The target is a TfoX/Sxy family DNA transformation protein from Vibrio.

Target sequence: MPSGIYYFLIWFMPYSLRGYIWTIDHTIFNYRIKIMAHLFRQTFRPLEQLGRVSIKQIFGVTAFYVDNVLLVLHKSGELYLRGTSAQEGYFINKGYPKVHANTLGVCQNADYYKLPANPWSKYSLTLCEAEVALDQIKRSRSCYLSAPERLKDLPNMRFSTEQLLEKAGINSIEKLKNLGTIGAVEAIQHHTRYKPTIELVWSLEGAIQGIHRSQLPTNLKNALRTLVQSHC

Starting binder: MFERHKRELQRIIDEADAGVEAGDTEKVGRKFAEFMPRFLRYYKEANEGEREQLEDMLAFMLAVVDLNDLRNQ

Folding the sequences together gives this model.
Amino acid sequence: MPSGIYYFLIWFMPYSLRGYIWTIDHTIFNYRIKIMAHLFRQTFRPLEQLGRVSIKQIFGVTAFYVDNVLLVLHKSGELYLRGTSAQEGYFINKGYPKVHANTLGVCQNADYYKLPANPWSKYSLTLCEAEVALDQIKRSRSCYLSAPERLKDLPNMRFSTEQLLEKAGINSIEKLKNLGTIGAVEAIQHHTRYKPTIELVWSLEGAIQGIHRSQLPTNLKNALRTLVQSHC
Amino acid sequence: MFERHKRELQRIIDEADAGVEAGDTEKVGRKFAEFMPRFLRYYKEANEGEREQLEDMLAFMLAVVDLNDLRNQ
């Protein structure tokens, strides 16, 4: 402690740790630490209203879990909210850019939406959307009596679809999720004689997301149709 | 040397995080008290790139402390 400030740590306890935070703010700081600490503090209070919060650090990313569901990511001063496929239209209409978890360096089959400044203010619906996502993810998990073990056990999948994927070299749920929908379609085109239909493409996307293909946002369905047509 | 300093700080963070998960508020406080003097010394000695990594570690440690405080108050 080079500042001549005398630190007796014995007087600080859980709530009195503010003395350290204040000292850090006034003794060490560059602007970056202050911004990050403030952002994390602002995030904890609203998320605690939804459930038990825990955090983990993942290669420059801070992950916020609520009831063991990964819900919010922080990277490079920005917050990203996990959204279900049902919420995509809403987030895009609000101007929240969609970001795949893999782009953020998180190995997860999930999409995130970049949040604006002050995302937890009472004038934004961010907490409401976080609660919707959490509830939908929890309900999806509770519909599984056990985790799917085979490709045919995913939503929208049949034995014939499993056989097709296996012929294309996709023999596990993990491989399917790692390749993604477009990667799986490309693998089918390269390794089989089957010509993928748009119905198969939507079925694959739904299976990866864990939902029925009819629950895919219209924007996503149209984007996938365009991509499939341009590759044919 | 920097990698050894970073590993030492990470061990303290891991122990504090375990304290939060176990509801052991006093352990979190003790680990924060153990973390700060070392952090300040290593930060003073670090170059610019190393300081950026240490800043990320401090921000995370502060998040662990804040979560502990929020739960127990």

All structures and outcomes here are computed predictions, not laboratory measurements.

## Design 1

Problem: Is there any binding benefit from F32V, L40S and R71L?

Solution: None. They are a large predicted liability, and the binder cannot be placed reliably. In the parent sequence, Leu40 rests against target Ile28, while Arg71 forms a salt bridge with target Glu48 and hydrogen-bonds to the backbone of target Val53. Leucine's side chain can make neither bond, though the other mutations may share the blame.

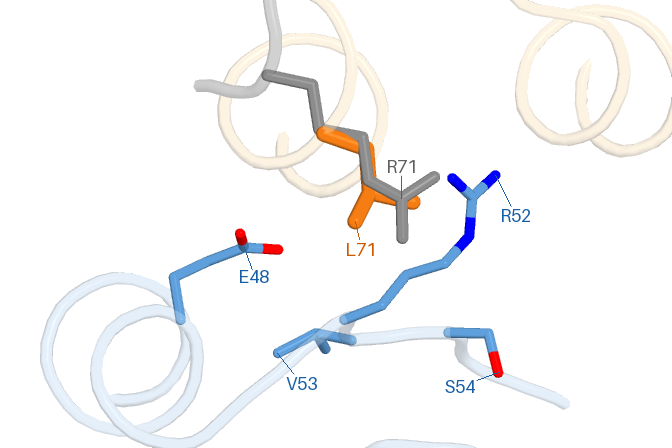
R71L on the parent's pose near target Glu48, Arg52 and Val53, with the old side chain gray, the new orange and target residues blue. Only one of the repeated predictions is pictured each time, with dashes for its possible hydrogen bonds; some don't hold up in repeat predictions, and the text doesn't count them.

## Design 2

Problem: Do L70Y and N72V improve affinity?

Solution: No, predicted affinity drops sharply, and no clear binding mode emerges. Binder Leu70 lies against target Phe44, Arg45 and Glu48, whereas binder Asn72 has no stable partner. The two effects cannot be separated.

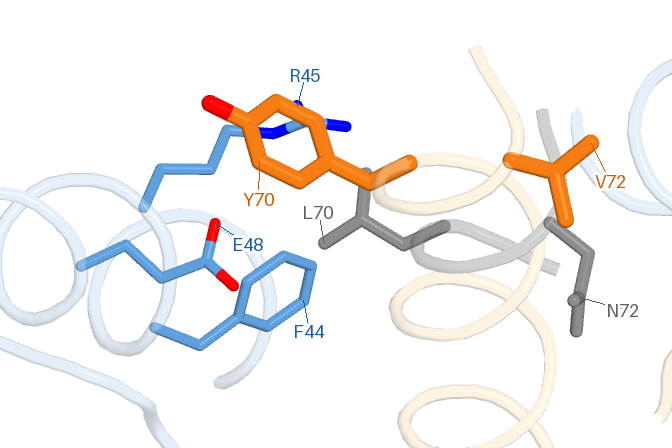
L70Y and N72V with target Phe44, Arg45 and Glu48.

## Design 3

Problem: Is a variant with E52D and R71Q at least as good as the parent sequence?

Solution: No, it is predicted to fall far short, with its placement uncertain. Aspartate shortens a side chain that touches target Arg32, and neutral glutamine cannot keep the salt bridge to target Glu48. Either could matter.

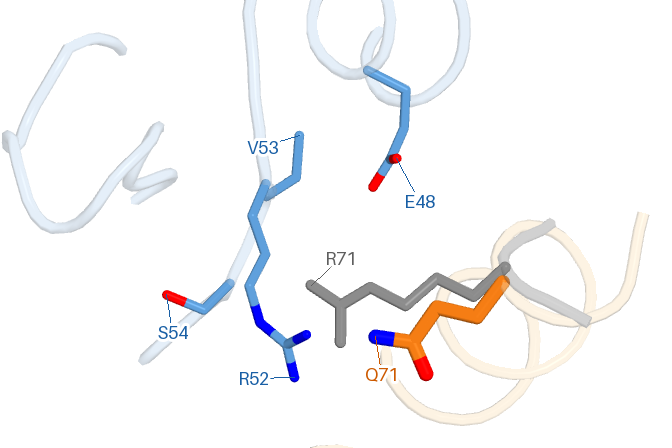
R71Q on the parent's pose near target Glu48, Arg52 and Val53.

## Design 4

Problem: Does binding gain anything from V20Y, M36R and N72T?

Solution: No, they carry a heavy predicted cost and leave no dependable pose. Binder Met36, on helix 2, nestles against target Tyr20 and Ile24. A charge probably suits that hydrophobic patch poorly, but M36R is not tested alone.

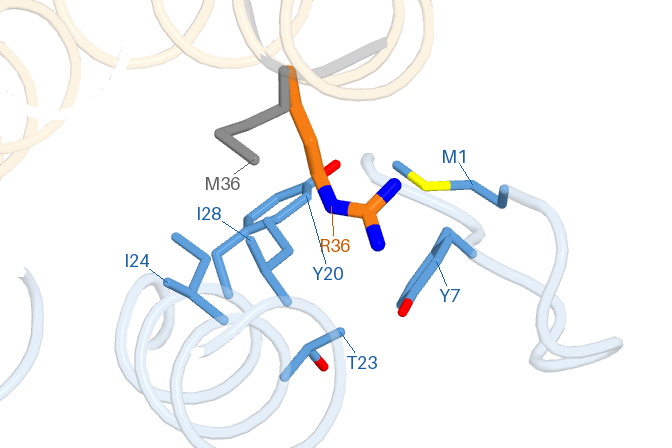
M36R on the parent's pose near target Tyr20 and Ile24.

## Design 5

Problem: Does L67N raise affinity for the target?

Solution: No, modelled affinity drops, and the pose becomes uncertain. Binder Leu67, on helix 3, covers target Phe44 and Val53. Polar asparagine's poor showing suggests that this spot needs a hydrophobic side chain.

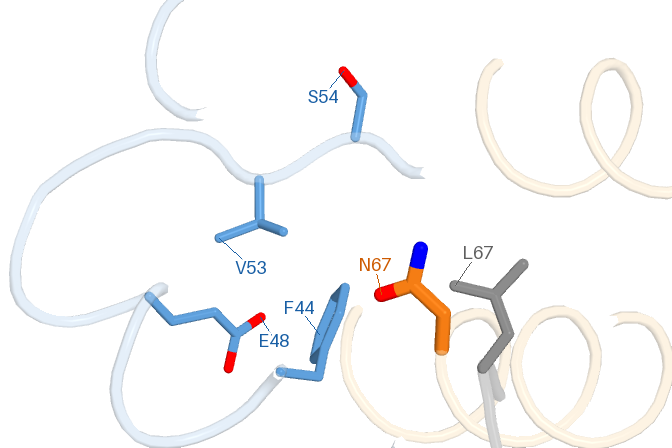
L67N with target Phe44 and Val53.

## Design 6

Problem: Does the A33M variant measure up to the parent sequence?

Solution: Yes, it roughly matches it in the predictions. Neither alanine nor methionine at this helix 2 position makes lasting contact with the target. The mutation is not kept.

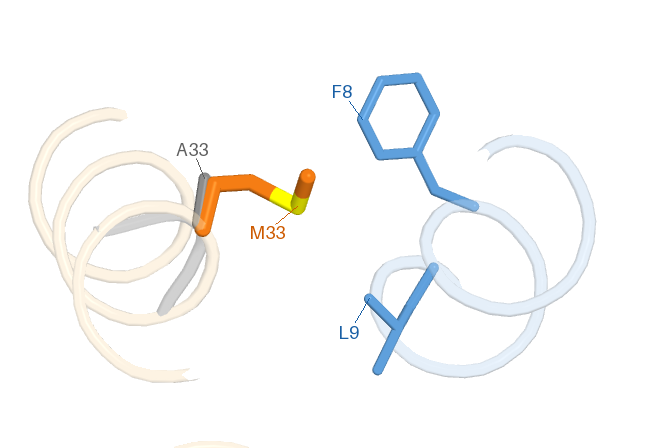
A33M near target Phe8 and Leu9, with the old binder laid onto the new pose.

## Design 7

Problem: Do M36Y and F60Q bring any binding benefit?

Solution: None. The pair is a serious predicted liability, with no reliable complex. Binder Phe60 lies across target Ile55, Lys56, Gln57 and Thr62. Losing its ring may weaken that packing, or tyrosine may fit poorly beside target Tyr20 and Ile24.

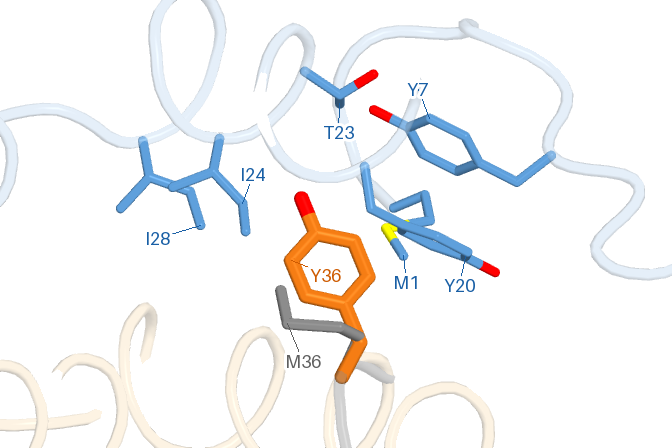
M36Y on the parent's pose near target Tyr20 and Ile24.

## Design 8

Problem: Is affinity higher with E52F, F60R and D66E?

Solution: No, computed affinity falls steeply, and the binder's position is unresolved. Arginine replaces the ring lying on the target's strands, glutamate lengthens the salt-bridge partner of target Arg41, and phenylalanine removes an acid near target Arg32. Any of these could contribute.

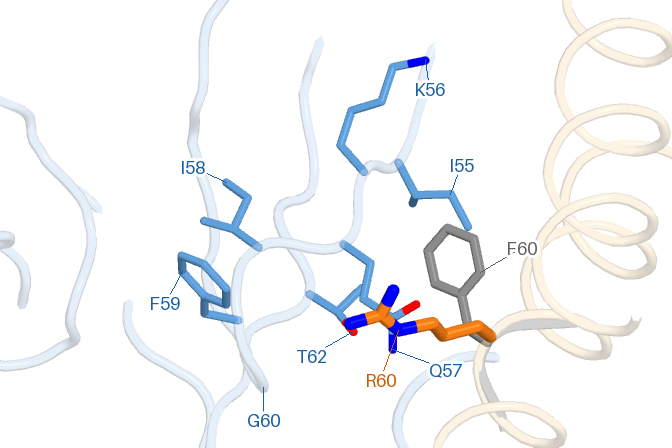
F60R on the parent's pose near target Ile55, Lys56, Gln57 and Thr62.

## Design 9

Problem: Does A59V clear the bar set by the parent sequence?

Solution: Yes, and it is predicted to surpass it. Binder Ala59 reaches only target Met36, whereas valine also meets target Ile33 and Phe40, and the pose shifts. The branched side chain probably fills this hydrophobic space more fully. A59V joins the parent sequence.

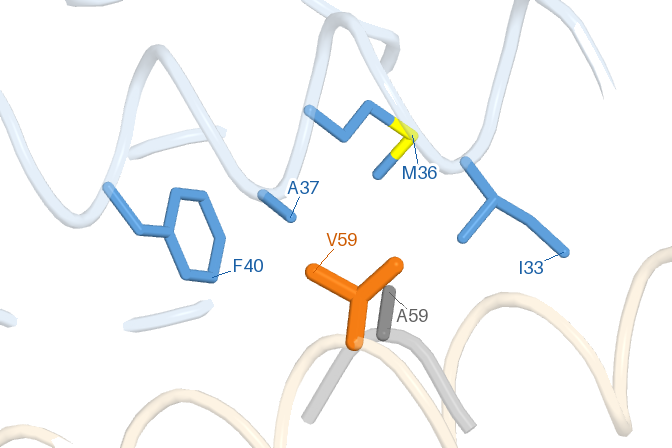
A59V with target Ile33, Met36 and Phe40.

## Design 10

Problem: Is there a binding advantage to A33R and A63L?

Solution: No, together they are a predicted liability. Binder Arg33 finds no steady partner. Leucine extends the reach of binder position 63 from target Phe44 to Phe40, Ile55 and Phe64, but binder Pro37 loses target Tyr20 and binder Leu67 loses target Val53. The added bulk may disturb packing elsewhere.

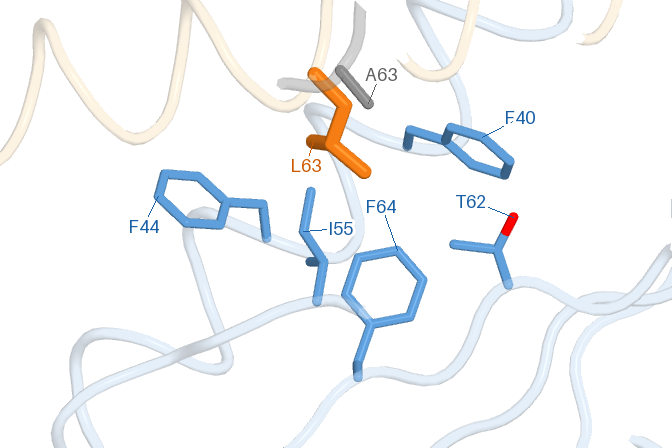
A63L with target Phe40, Phe44, Ile55 and Phe64.

## Design 11

Problem: Do D17Q, L67I and L70Y strengthen binding?

Solution: Yes, predicted affinity improves, and all three are kept. On helix 1, binder Gln17 hydrogen-bonds to the backbone of target Ile55, a residue that aspartate only grazes. Binder Ile67 retains target Phe44 and Ile55 but gives up Val53 and Ser54. Binder Tyr70 adds target Glu48 to its contacts with Phe44 and Arg45. No mutation earns sole credit, and Design 2 shows that L70Y does not guarantee a gain.

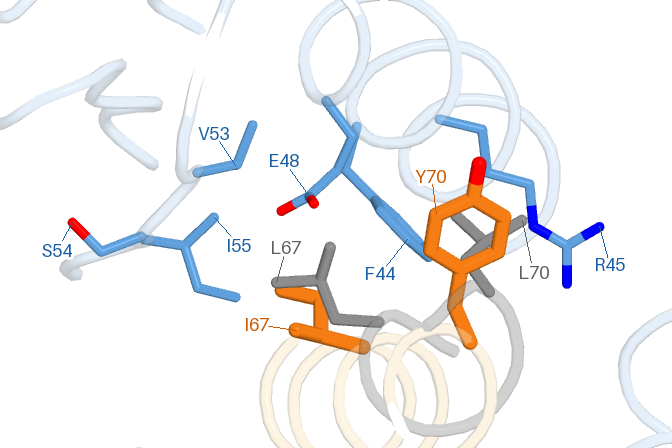
L67I and L70Y with target Phe44, Arg45, Glu48 and Ile55.

## Design 12

Problem: Does a variant with A33R and E52K at least equal the parent sequence?

Solution: Yes, it is predicted to do better, and both mutations carry forward. Binder Ala33 only brushes target Leu17, whereas Arg33 now leans on target Tyr20, unlike in Design 10. Binder Phe32 trades target Met13 for Tyr20, and binder Leu62 gains target Met13 and Pro14. This packing may outweigh two apparent costs: binder Lys52 swaps a salt bridge with target Arg32 for a like-charge contact, and binder Asp66 loses its bridge to target Arg45.

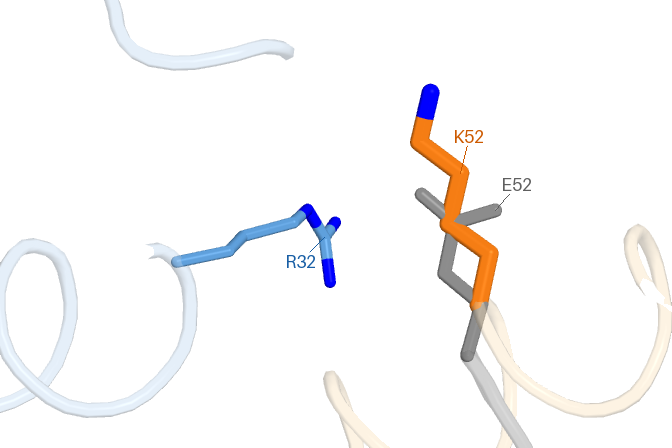
E52K with target Arg32.

## Design 13

Problem: Does binding benefit from H5R, V59A and D69E?

Solution: No, the predicted penalty is large. Binder Ala59 surrenders target Ile33 and Phe40. Binder Asp69 hydrogen-bonds to target Ser16 and the backbone of Tyr15 and Ser16, while the longer glutamate merely skims target Pro14. Both losses plausibly matter. Binder position 5 has no stable contact either way.

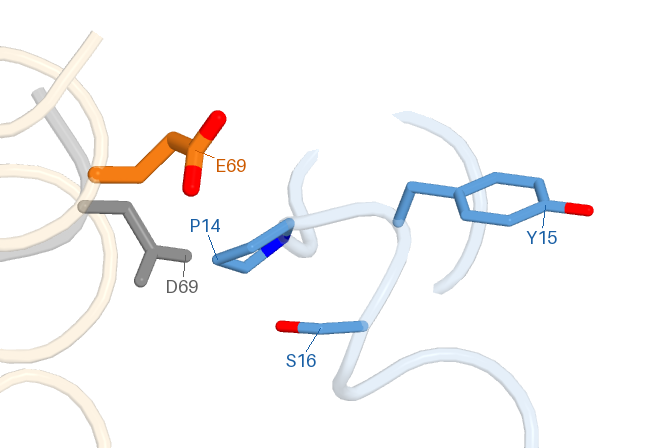
D69E with target Pro14, Tyr15 and Ser16.

## Design 14

Problem: Do F60Y, D69I and R71M increase affinity?

Solution: No, expected affinity plunges, and no trustworthy pose remains. Isoleucine and methionine cannot reproduce the polar bonds to target Ser16 and Glu48, respectively, which may explain the drop. Tyrosine's share is unknown.

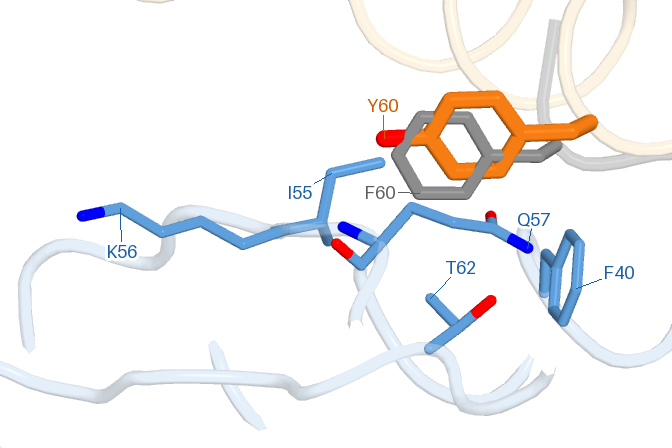
F60Y with target Ile55, Lys56, Gln57 and Thr62.

## Design 15

Problem: Does a variant with Q10F, E55F and F60Y keep pace with the parent sequence?

Solution: No, it is predicted to fall far behind and cannot be positioned with confidence. Binder Glu55 hydrogen-bonds to target Asn30 and pairs with target Arg32, roles phenylalanine cannot fill. Q10F and F60Y, both near target Gln57, may also contribute.

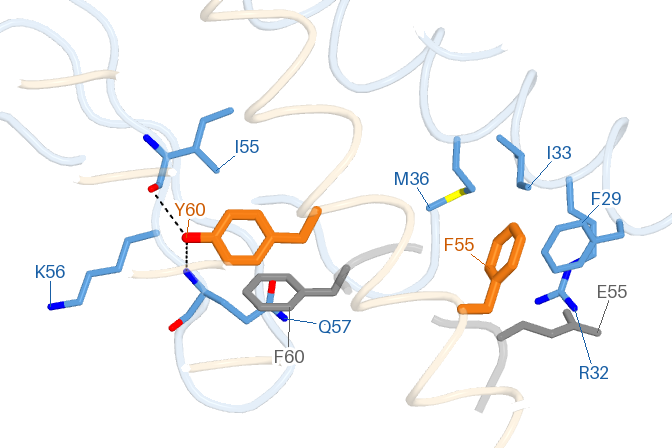
F60Y and E55F with target Arg32, Ile33, Ile55 and Gln57.

## What the target wants

The best design is Design 12: MFERHKRELQRIIDEAQAGVEAGDTEKVGRKFREFMPRFLRYYKEANEGERKQLEDMLVFMLAVVDINDYRNQ

It carries D17Q, A33R, E52K, A59V, L67I and L70Y, and is predicted to bind far better than the starting binder, with a confidently modelled interface.

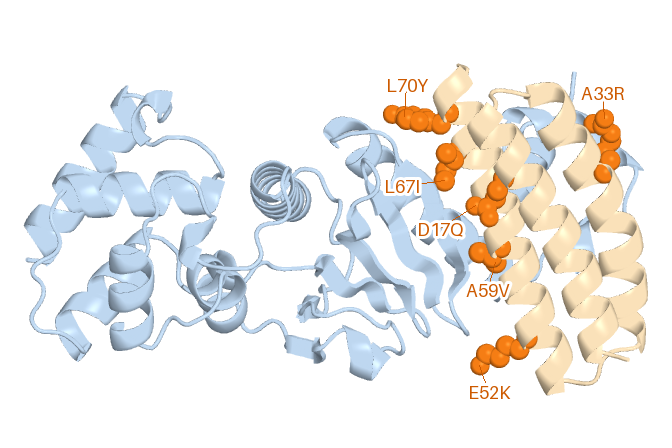
The final complex, with the target pale blue, the binder pale orange and mutated side chains as orange spheres.

The predictions favor a hydrophobic face on binder helix 3: Val59 against target Ile33, Met36 and Phe40, Phe60 on the target's strands, and Ile67 and Tyr70 around target Phe44. Positions 59 and 67 have the cleanest evidence. On helix 2, binder Phe32, Arg33, Met36 and Leu40 together cover target Tyr20, Ile24 and Ile28.

They also favor keeping polar anchors, with binder Glu55, Asp66, Asp69 and Arg71 meeting target Arg32, Arg41, Ser16 and Glu48, respectively, and binder Gln17 reaching the backbone of target Ile55.

They disfavor alanine at binder position 59 and asparagine at 67. More tentatively, because these mutations come in groups, they argue against bulk at 63 and against replacing binder Met36, Phe60 or Arg71.